# Stepwise substitutions in a nanobody against ribosomal protein bL21

The target is large ribosomal subunit protein bL21 from Bacteroidota.

Target sequence: MFAIVELGGKQFKITEGKKLYIDRLNAELESILEVDKVYLIANDEGVKVGKPIVEGAKVTIKVLEHLKGPKVTVFKKKRRKGYRVKKGFRPYLTKVEVLNIKA

Starting nanobody, numbered sequentially along the chain: QVQLVESGGGLVQAGGSLRLSCTASGYTSSPRVVAWYRQAPGKERELVAAILRDDDTFYADSVKGRFTISRDNTKNTVSLQMDSLKPEDTAVYYCNAGKRKDGFMNQKQFWGQGTQVTVSS

Computed backbone of the complex, before any changes:
């Protein structure tokens, strides 16, 4: 069984027990949350495709960790002056675990 | 403002049973997800059970088959029936509920004060 969900403006293919990193989710560690945007669920009995959301779908996640991701280098250029500015930042992320997918 | 109040904790012998209750008070607030957590001395707080929309349930492996979570929306009460208790179940049990503040990516959590459960050998 898998589902396609939206978390923080990005889509993810998930299965029960999967751990994934999403953009920072403002929630306490160990929180249990119900995902609101489920676009598709596929299991042994078939596929439910949302229009655009699968009605009655339940996807539950647990918040495991808040962290900064690896440093990401961003180049800025001024085209008319021909120079680059190299800047780094570390994106804020949240690690989550998929507890349950139910159609 | 939602407040959560736990009750039903106490001392029980191994193999015994307890029923915890979590009552929400406040105007018209009925959280969609209510969960029980526990924390033993010197350990991190761990999820025990949760009750979701349409009374779907989730249980930690360590309690599956022994504990039963249920909800009575007419009384804003969530209960945890704990059967076949073991000394390892000794902990402070907390009720937790969350709600979305500004969409899914912003959550607020509400916690009860906790109720002690002690299971003797």
């Amino acid at each position: 069984m898998f589902a396609i969900v939206e978390l923080g403006g990005k889509q993810f293919k998930i299965t029960e027990g999967k751990k994934l990193y999403i953009d920072r989710l403002n929630a306490e560690l160990e929180s249990i949350l119900e995902v609101d945007k489920v676009y598709l669920i596929a299991n042994d009995e078939g596929v439910k495709v949302g229009k655009p959301i699968v009605e009655g779908a339940k996807v539950t996640i647990k918040v495991l960790e808040h962290l900064k991701g690896p440093k990401v280098t961003v180049f800025k250029k001024k085209r008319r002056k021909g120079y680059r500015v190299k800047k780094g930042f570390r994106p804020y992320l949240t690690k989550v675990e998929v507890l349950n997918i139910k159609a | 403002q939602v407040q959560l109040v736990e009750s039903g904790g106490g001392l029980v012998q191994a193999g015994g049973s307890l029923r915890l209750s979590c009552t929400a008070s406040g105007y018209t607030s009925s959280p969609r997800v209510v969960a029980w957590y526990r924390q033993a001395p010197g350990k991190e707080r761990e999820l025990v059970a949760a009750i979701l929309r349409d009374d779907d349930t989730f249980y930690a492996d360590s309690v599956k088959g022994r504990f039963t979570i249920s909800r009575d929306n007419t009384k804003n009460t969530v209960s945890l029936q704990m059967d076949s208790l073991k000394p390892e179940d000794t902990a402070v049990y907390y009720c937790n509920a969350g709600k979305r503040k500004d969409g899914f990516m912003n959550q607020k959590q509400f916690w009860g004060q906790g109720t002690q459960v002690t299971v003797s050998s």

All structures and binding changes here are computed predictions, not measurements.

## 1. D54S and Q109H

D54S with Q109H: probably a better binder than the start, by prediction. In CDR2, S54 still lies against target K58 but gives up the aspartate's salt bridge. In CDR3, H109 keeps the glutamine's contacts with target E28 and S31, adding packing on A27 and a hydrogen bond to the E28 backbone. Binder R32 loses its salt bridge to target E34, which now has binder D56 nearby.

The histidine ring may fit this target loop more snugly, but neither substitution can be credited alone. Both enter the working design.

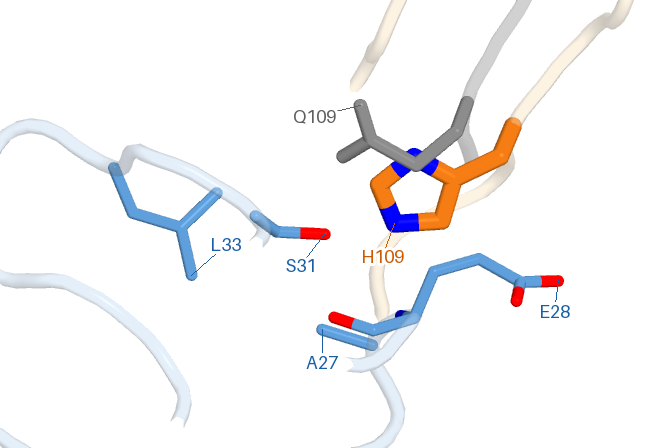
Q109H beside target A27, E28 and S31, with the old side chain gray, the new one orange and target residues blue. Only one of the repeated predictions is pictured each time, with dashes for its possible hydrogen bonds; the text follows the consensus of the predictions, so the two can differ.

## 2. V33I and F58Y

Our calculations indicate that V33I with F58Y strongly disfavors complex formation. In the working design, V33 in CDR1 only grazes target I32, while F58 in CDR2 rests on target I32, T60, L99 and N100. The variant cannot be placed reliably, so its contacts are unknown. Both side chains grow near target I32, which makes crowding one possible cause. Neither is kept.

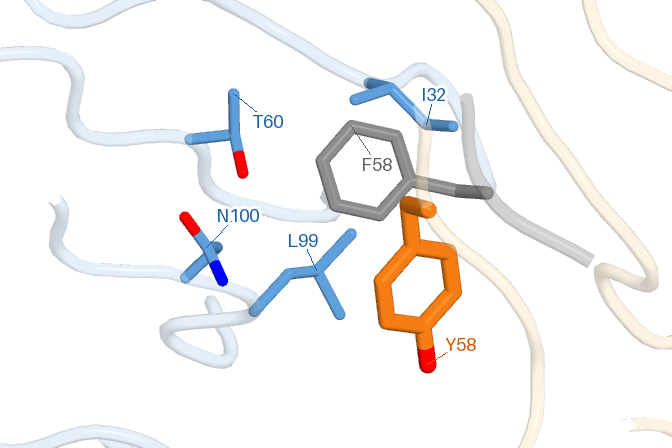
F58Y with target I32, T60, L99 and N100.

## 3. F104N and N106Y

Honestly, the F104N/N106Y mutant looks like a large step backward in the predictions. Both sites are in CDR3, where F104 fills a mostly hydrophobic patch of target L7, L25, L33, E34, V35 and I61, and N106 hydrogen-bonds to target N26. No dependable complex emerges. A small polar amide is plausibly a poor replacement for the phenyl ring, although the tyrosine may also contribute. The pair is dropped.

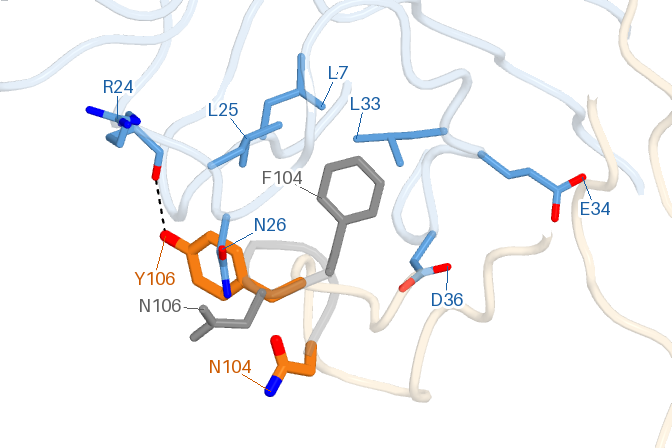
F104N and N106Y with target L7, L25, N26 and L33.

## 4. L52M and N106Y

Introducing L52M and N106Y into the binder sharply decreases its predicted affinity. Beforehand, L52 in CDR2 leans on target E34 and N106 bonds to target N26; afterward, the binding arrangement is too uncertain to read. N106Y has now appeared in two poor variants, which casts suspicion on it without clearing the methionine. The working design stands.

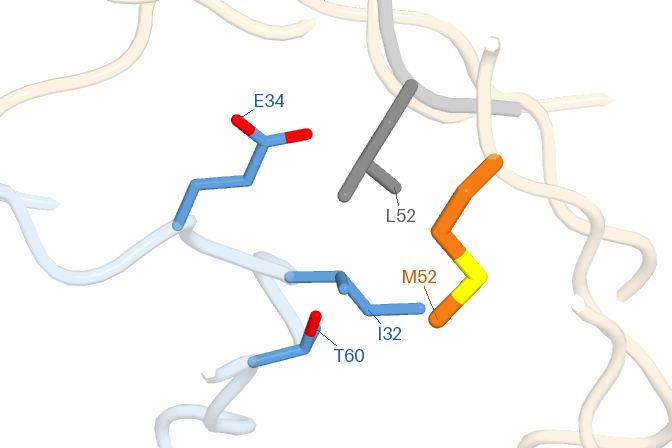
L52M near target I32, E34 and T60.

## 5. F104M and N106G

F104M with N106G: probably a much worse binder, as modelled. The nanobody finds no convincing position on the target. Methionine is hydrophobic but lacks the flat ring that covered the patch around target L7 and V35. Glycine removes the side chain that reached target N26 and may loosen CDR3. Either could account for the loss, and both are discarded.

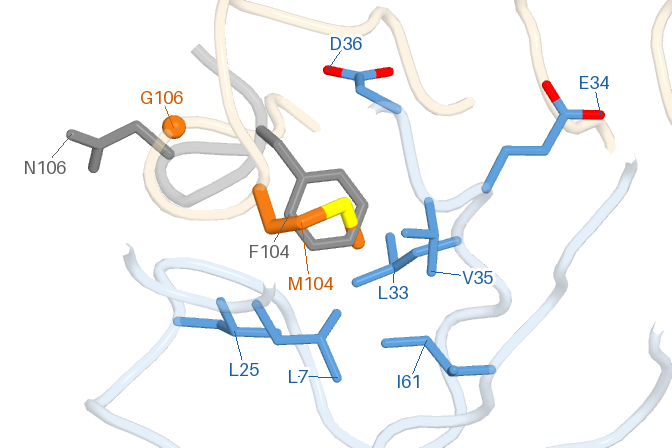
F104M and N106G with target L7, L25, V35 and I61.

## 6. L52Y and Q107L

The calculations indicate that L52Y with Q107L heavily disfavors binding. In the working design, L52 touches target E34, while Q107 in CDR3 lies on target A27 and L33 and makes a backbone-to-backbone hydrogen bond with N26. Leucine could in principle preserve that bond, but the variant's placement is unreliable, so contacts cannot explain the result. Neither substitution goes forward.

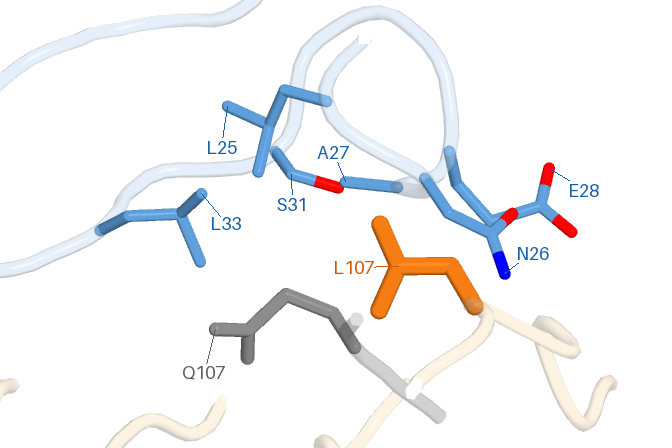
Q107L, laid onto the earlier design's pose, with target L25, N26, A27 and L33.

## 7. L52F and Q107Y

The L52F/Q107Y mutant looks like an improvement in the model. Where leucine met only target E34, F52 spreads across I32, L33, E34 and T60. Y107 retains the backbone bond to target N26 and the packing on A27 and L33, and also reaches L25. Nearby, binder F104 trades target L25 for D36, and binder F58 lets go of target T60 and N100.

Both rings seem to cover more of the target's nonpolar surface, though their separate shares are unknown. Both join the working design.

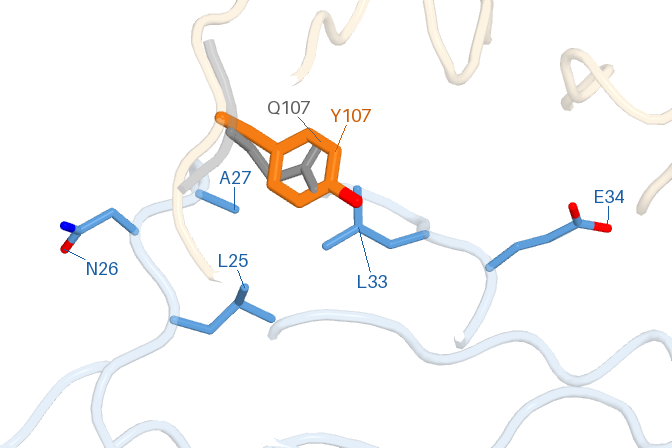
Q107Y with target L25, N26, A27 and L33.

## 8. F52V and D56N

Putting F52V and D56N into CDR2 decreases the binder's predicted affinity. Valine still meets target I32 and E34 but falls short of L33 and T60. D56 had a salt bridge to target K102 and touched K58, while sitting close to the like-charged E34; here N56 merely brushes target N100. Framework residues Y37 and W111 also lose their hydrogen bonds to target E30 and E28, suggesting a wider shift. The pair is not adopted.

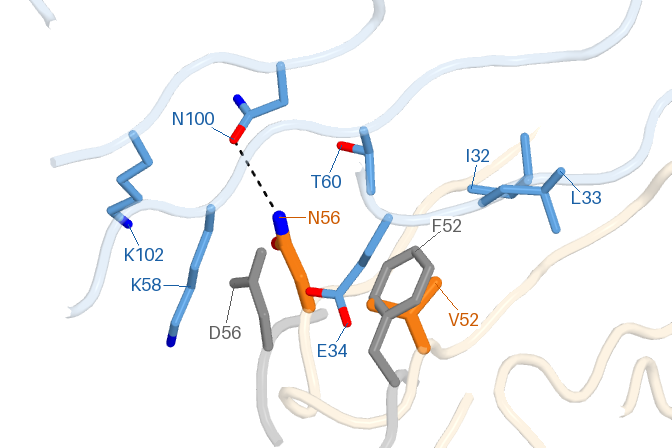
F52V and D56N with target I32, E34, T60, N100 and K102.

## 9. D56N

D56N alone: probably a better binder, according to the prediction. With F52 in place, N56 stays against target K58 and hydrogen-bonds to both E34 and K102. The neutral amide gives up a salt bridge but turns a likely repulsion into a bond, which suits a site between opposite charges. The comparison also points to F52V as the cause of the loss in step 8. D56N enters the working design.

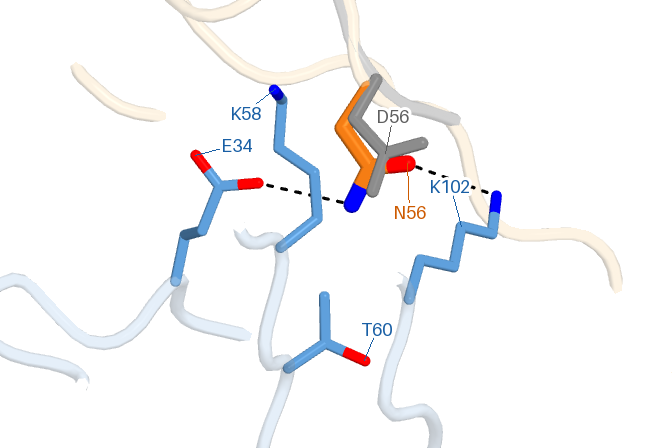
D56N with target E34, K58, T60 and K102.

## 10. F52Y

Our calculations indicate that F52Y strongly disfavors complex formation. The ring still covers target I32, L33 and E34, and the tyrosine gains a hydrogen bond to the I32 backbone, but contact with T60 disappears. Binder Y37 also leaves target E30, and binder N56 loses its bond to target K102. Accommodating a single hydroxyl apparently shifts the interface at a cost the new bond cannot repay. F52 stays.

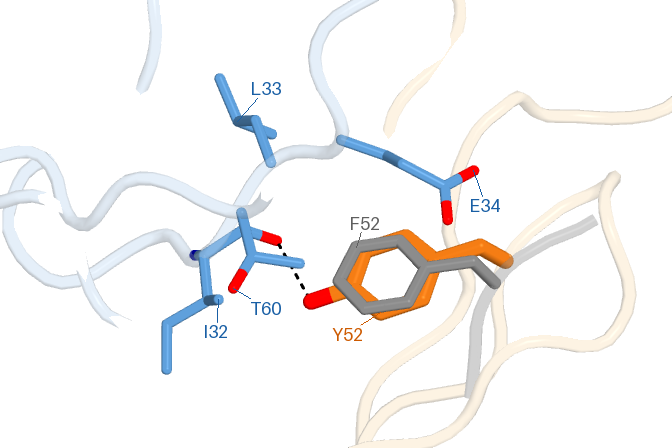
F52Y with target I32, L33, E34 and T60.

## 11. V33R and S54D

Frankly, the modelled V33R/S54D mutant looks like a major setback. R33 packs against target I32 and bonds to its backbone, where valine hardly made contact. D54 regains the salt bridge to target K58, but replaces the serine's hydrogen bond to target E34 with a close approach of two negative charges. That repulsion is a plausible cause, as is the cost of confining a charged arginine beside a hydrophobic residue. Both are set aside.

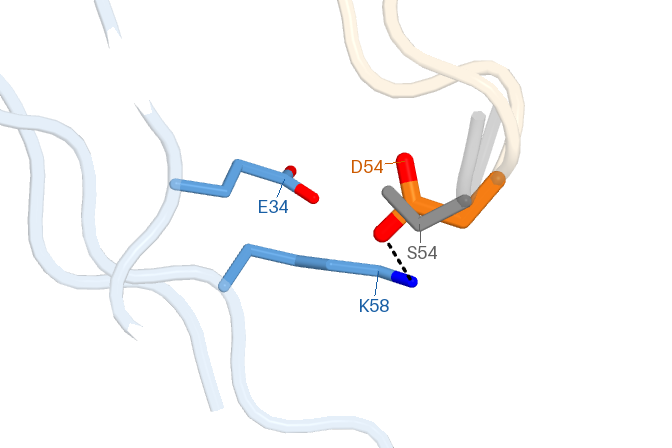
S54D with target E34 and K58.

## 12. F52E and F104V

Introducing F52E and F104V greatly lowers the expected affinity. Two rings go at once: F52 from the target strands around I32 and T60, and F104 from target L7, V35 and D36. No trustworthy structure of the complex results. Glutamate would presumably be repelled by target E34, and valine may be too short to fill the space F104 occupied. The working design is unchanged.

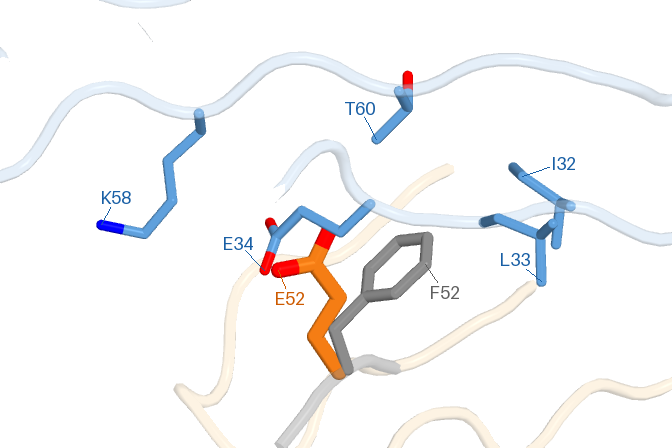
F52E, superimposed on the earlier design's pose, with target I32, E34, K58 and T60.

## 13. V33L and N106Y

V33L with N106Y: probably a far weaker binder, as computed. Locally, both larger side chains turn glancing contacts into packing, L33 of the binder on target I32 and Y106 on target N26. However, binder F104 comes away from target L7 and V35, and binder M105 from target G8. The added bulk may unseat the hydrophobic part of CDR3, though which substitution does so is unresolved. Neither is retained.

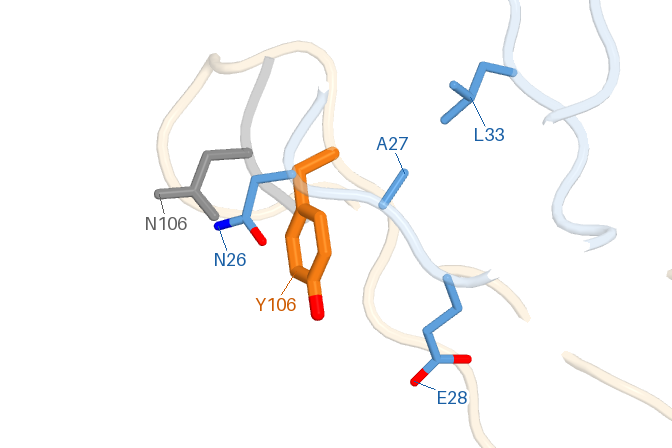
N106Y with target N26, A27, E28 and L33.

## 14. F52N and S54V

By our calculations, F52N with S54V weighs heavily against complex formation. The model offers no reliable binding mode to inspect. On chemical grounds, asparagine is unlikely to match the ring's coverage of target I32, L33 and T60, and valine has no hydroxyl to bond with target E34. The working design keeps its nonpolar F52 and polar S54.

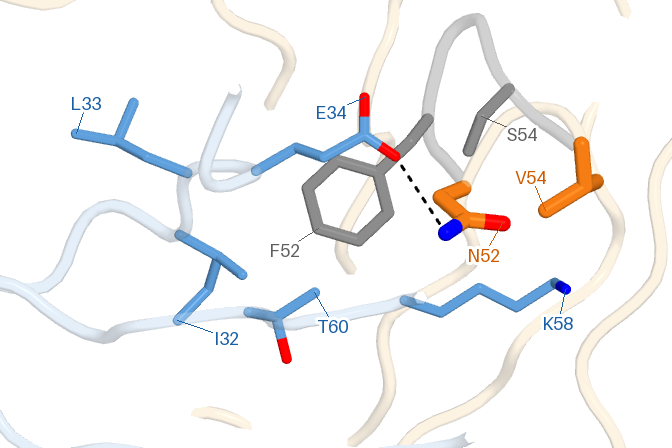
F52N and S54V with target I32, E34, K58 and T60.

## 15. H109D

Honestly, the H109D mutant looks like a big step backward in predicted binding. Histidine rested on target A27 and E28 and bonded to the E28 backbone. Aspartate hydrogen-bonds to target S31 but brings its negative charge next to E28. Further along CDR3, F104 loses target L7, V35 and D36, so local repulsion may disturb the whole loop. A new salt bridge from binder R32 to target D36 does not compensate, and H109 stays.

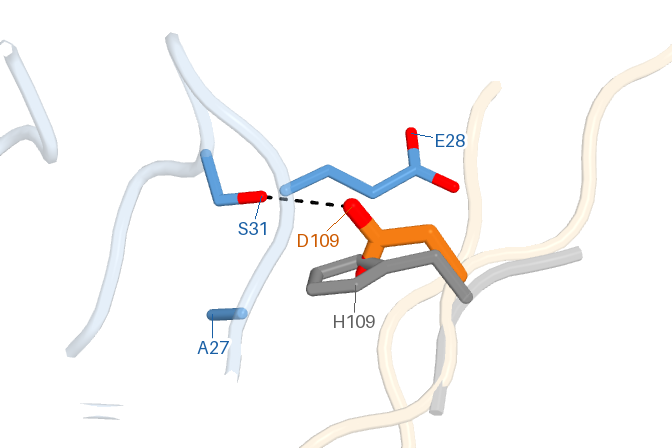
H109D with target A27, E28 and S31.

## 16. N96S and F104G

Introducing N96S and F104G into CDR3 steeply decreases the computed affinity. N96 only skimmed target E28, and serine makes no lasting contact. G104 gives up target L7 and V35 and scarcely reaches D36. Binder M105 moves onto the vacated patch but loses its backbone bond to target N26, while binder Y107 leaves target L25. Removing the ring seems the likelier cause, although it is not tested alone. Both substitutions are dropped.

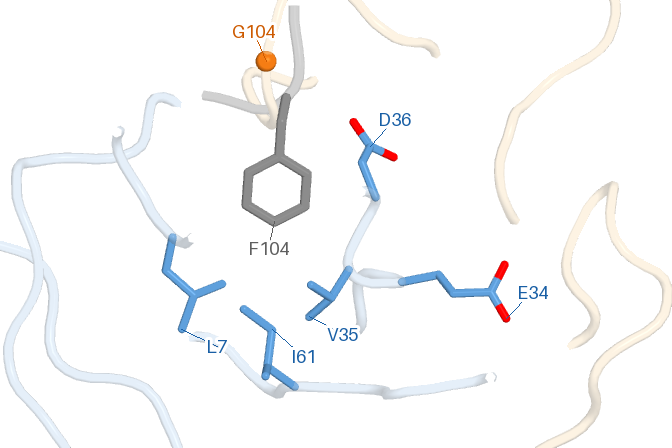
F104G with target L7, V35, D36 and I61.

## 17. F52V and S54D

F52V with S54D: probably a much poorer binder, by prediction. V52 holds on only to target E34, and D54 has no stable partner, forfeiting the serine's contacts with target E34 and K58. Binder N56 also loses its bond to that glutamate. Binder R32 and R53 form salt bridges with it instead, but these apparently cannot replace the lost packing and hydrogen bonds. The working design stands.

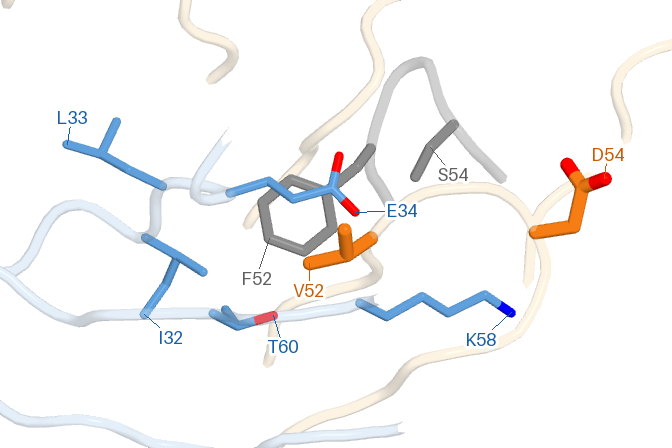
F52V and S54D with target I32, E34, K58 and T60.

## 18. S54Y and F58L

Our calculations indicate that S54Y with F58L strongly disfavors the complex. Y54 finds no steady contact where serine fitted beside target E34 and K58. L58 only grazes target I32 and L99, on which phenylalanine sat firmly. Binder N56 loses its bond to target K102, and binder Y37 its packing on target E30. One side chain may be too large and the other too small, but their effects are not separated. Neither is kept.

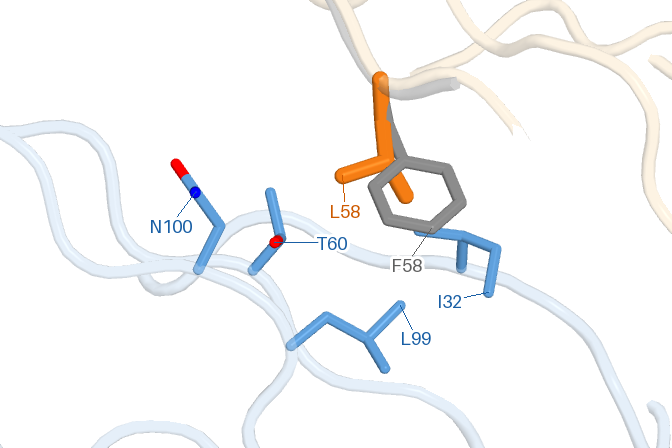
F58L with target I32, T60, L99 and N100.

## The final design

The best design is the working design from step 9, carrying L52F, D54S, D56N, Q107Y and Q109H. It is predicted to bind far better than the starting nanobody, and its interface is modelled with confidence.

Final sequence: QVQLVESGGGLVQAGGSLRLSCTASGYTSSPRVVAWYRQAPGKERELVAAIFRSDNTFYADSVKGRFTISRDNTKNTVSLQMDSLKPEDTAVYYCNAGKRKDGFMNYKHFWGQGTQVTVSS

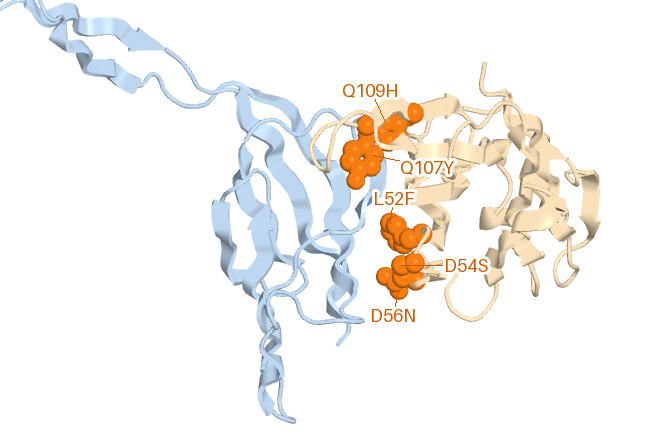
The whole final complex, with the target pale blue, the binder pale orange and side chains that differ from the start as orange spheres.

## What this target wants from a binder

In CDR2, the predictions favor phenylalanine at 52 and 58, covering the target strands around I32, T60 and L99. Position 52 is exacting: valine appears too small, and even tyrosine's extra hydroxyl is very costly. Beside target E34, K58 and K102, they favor small, neutral hydrogen-bonding side chains, directly shown for N56 and suggested by paired substitutions for S54.

In CDR3, the favored design has F104 on target L7 and V35, Y107 over target L25, A27 and L33, and H109 against target A27 and E28. The backbones of binder M105 and Y107 hold target N26, and binder R100 pairs with target D36. Framework residues Y37, L47 and W111 add support at target E30, I32 and E28, respectively.

The predictions argue against acidic side chains at binder 54, 56 and 109, next to the target's glutamates. Replacing F104 or F58, or enlarging binder 33, 54 or 106, also fares badly, though that evidence comes only from paired substitutions. Overall, they favor preserving the aromatic packing and its surrounding hydrogen bonds over gaining a new contact at their expense.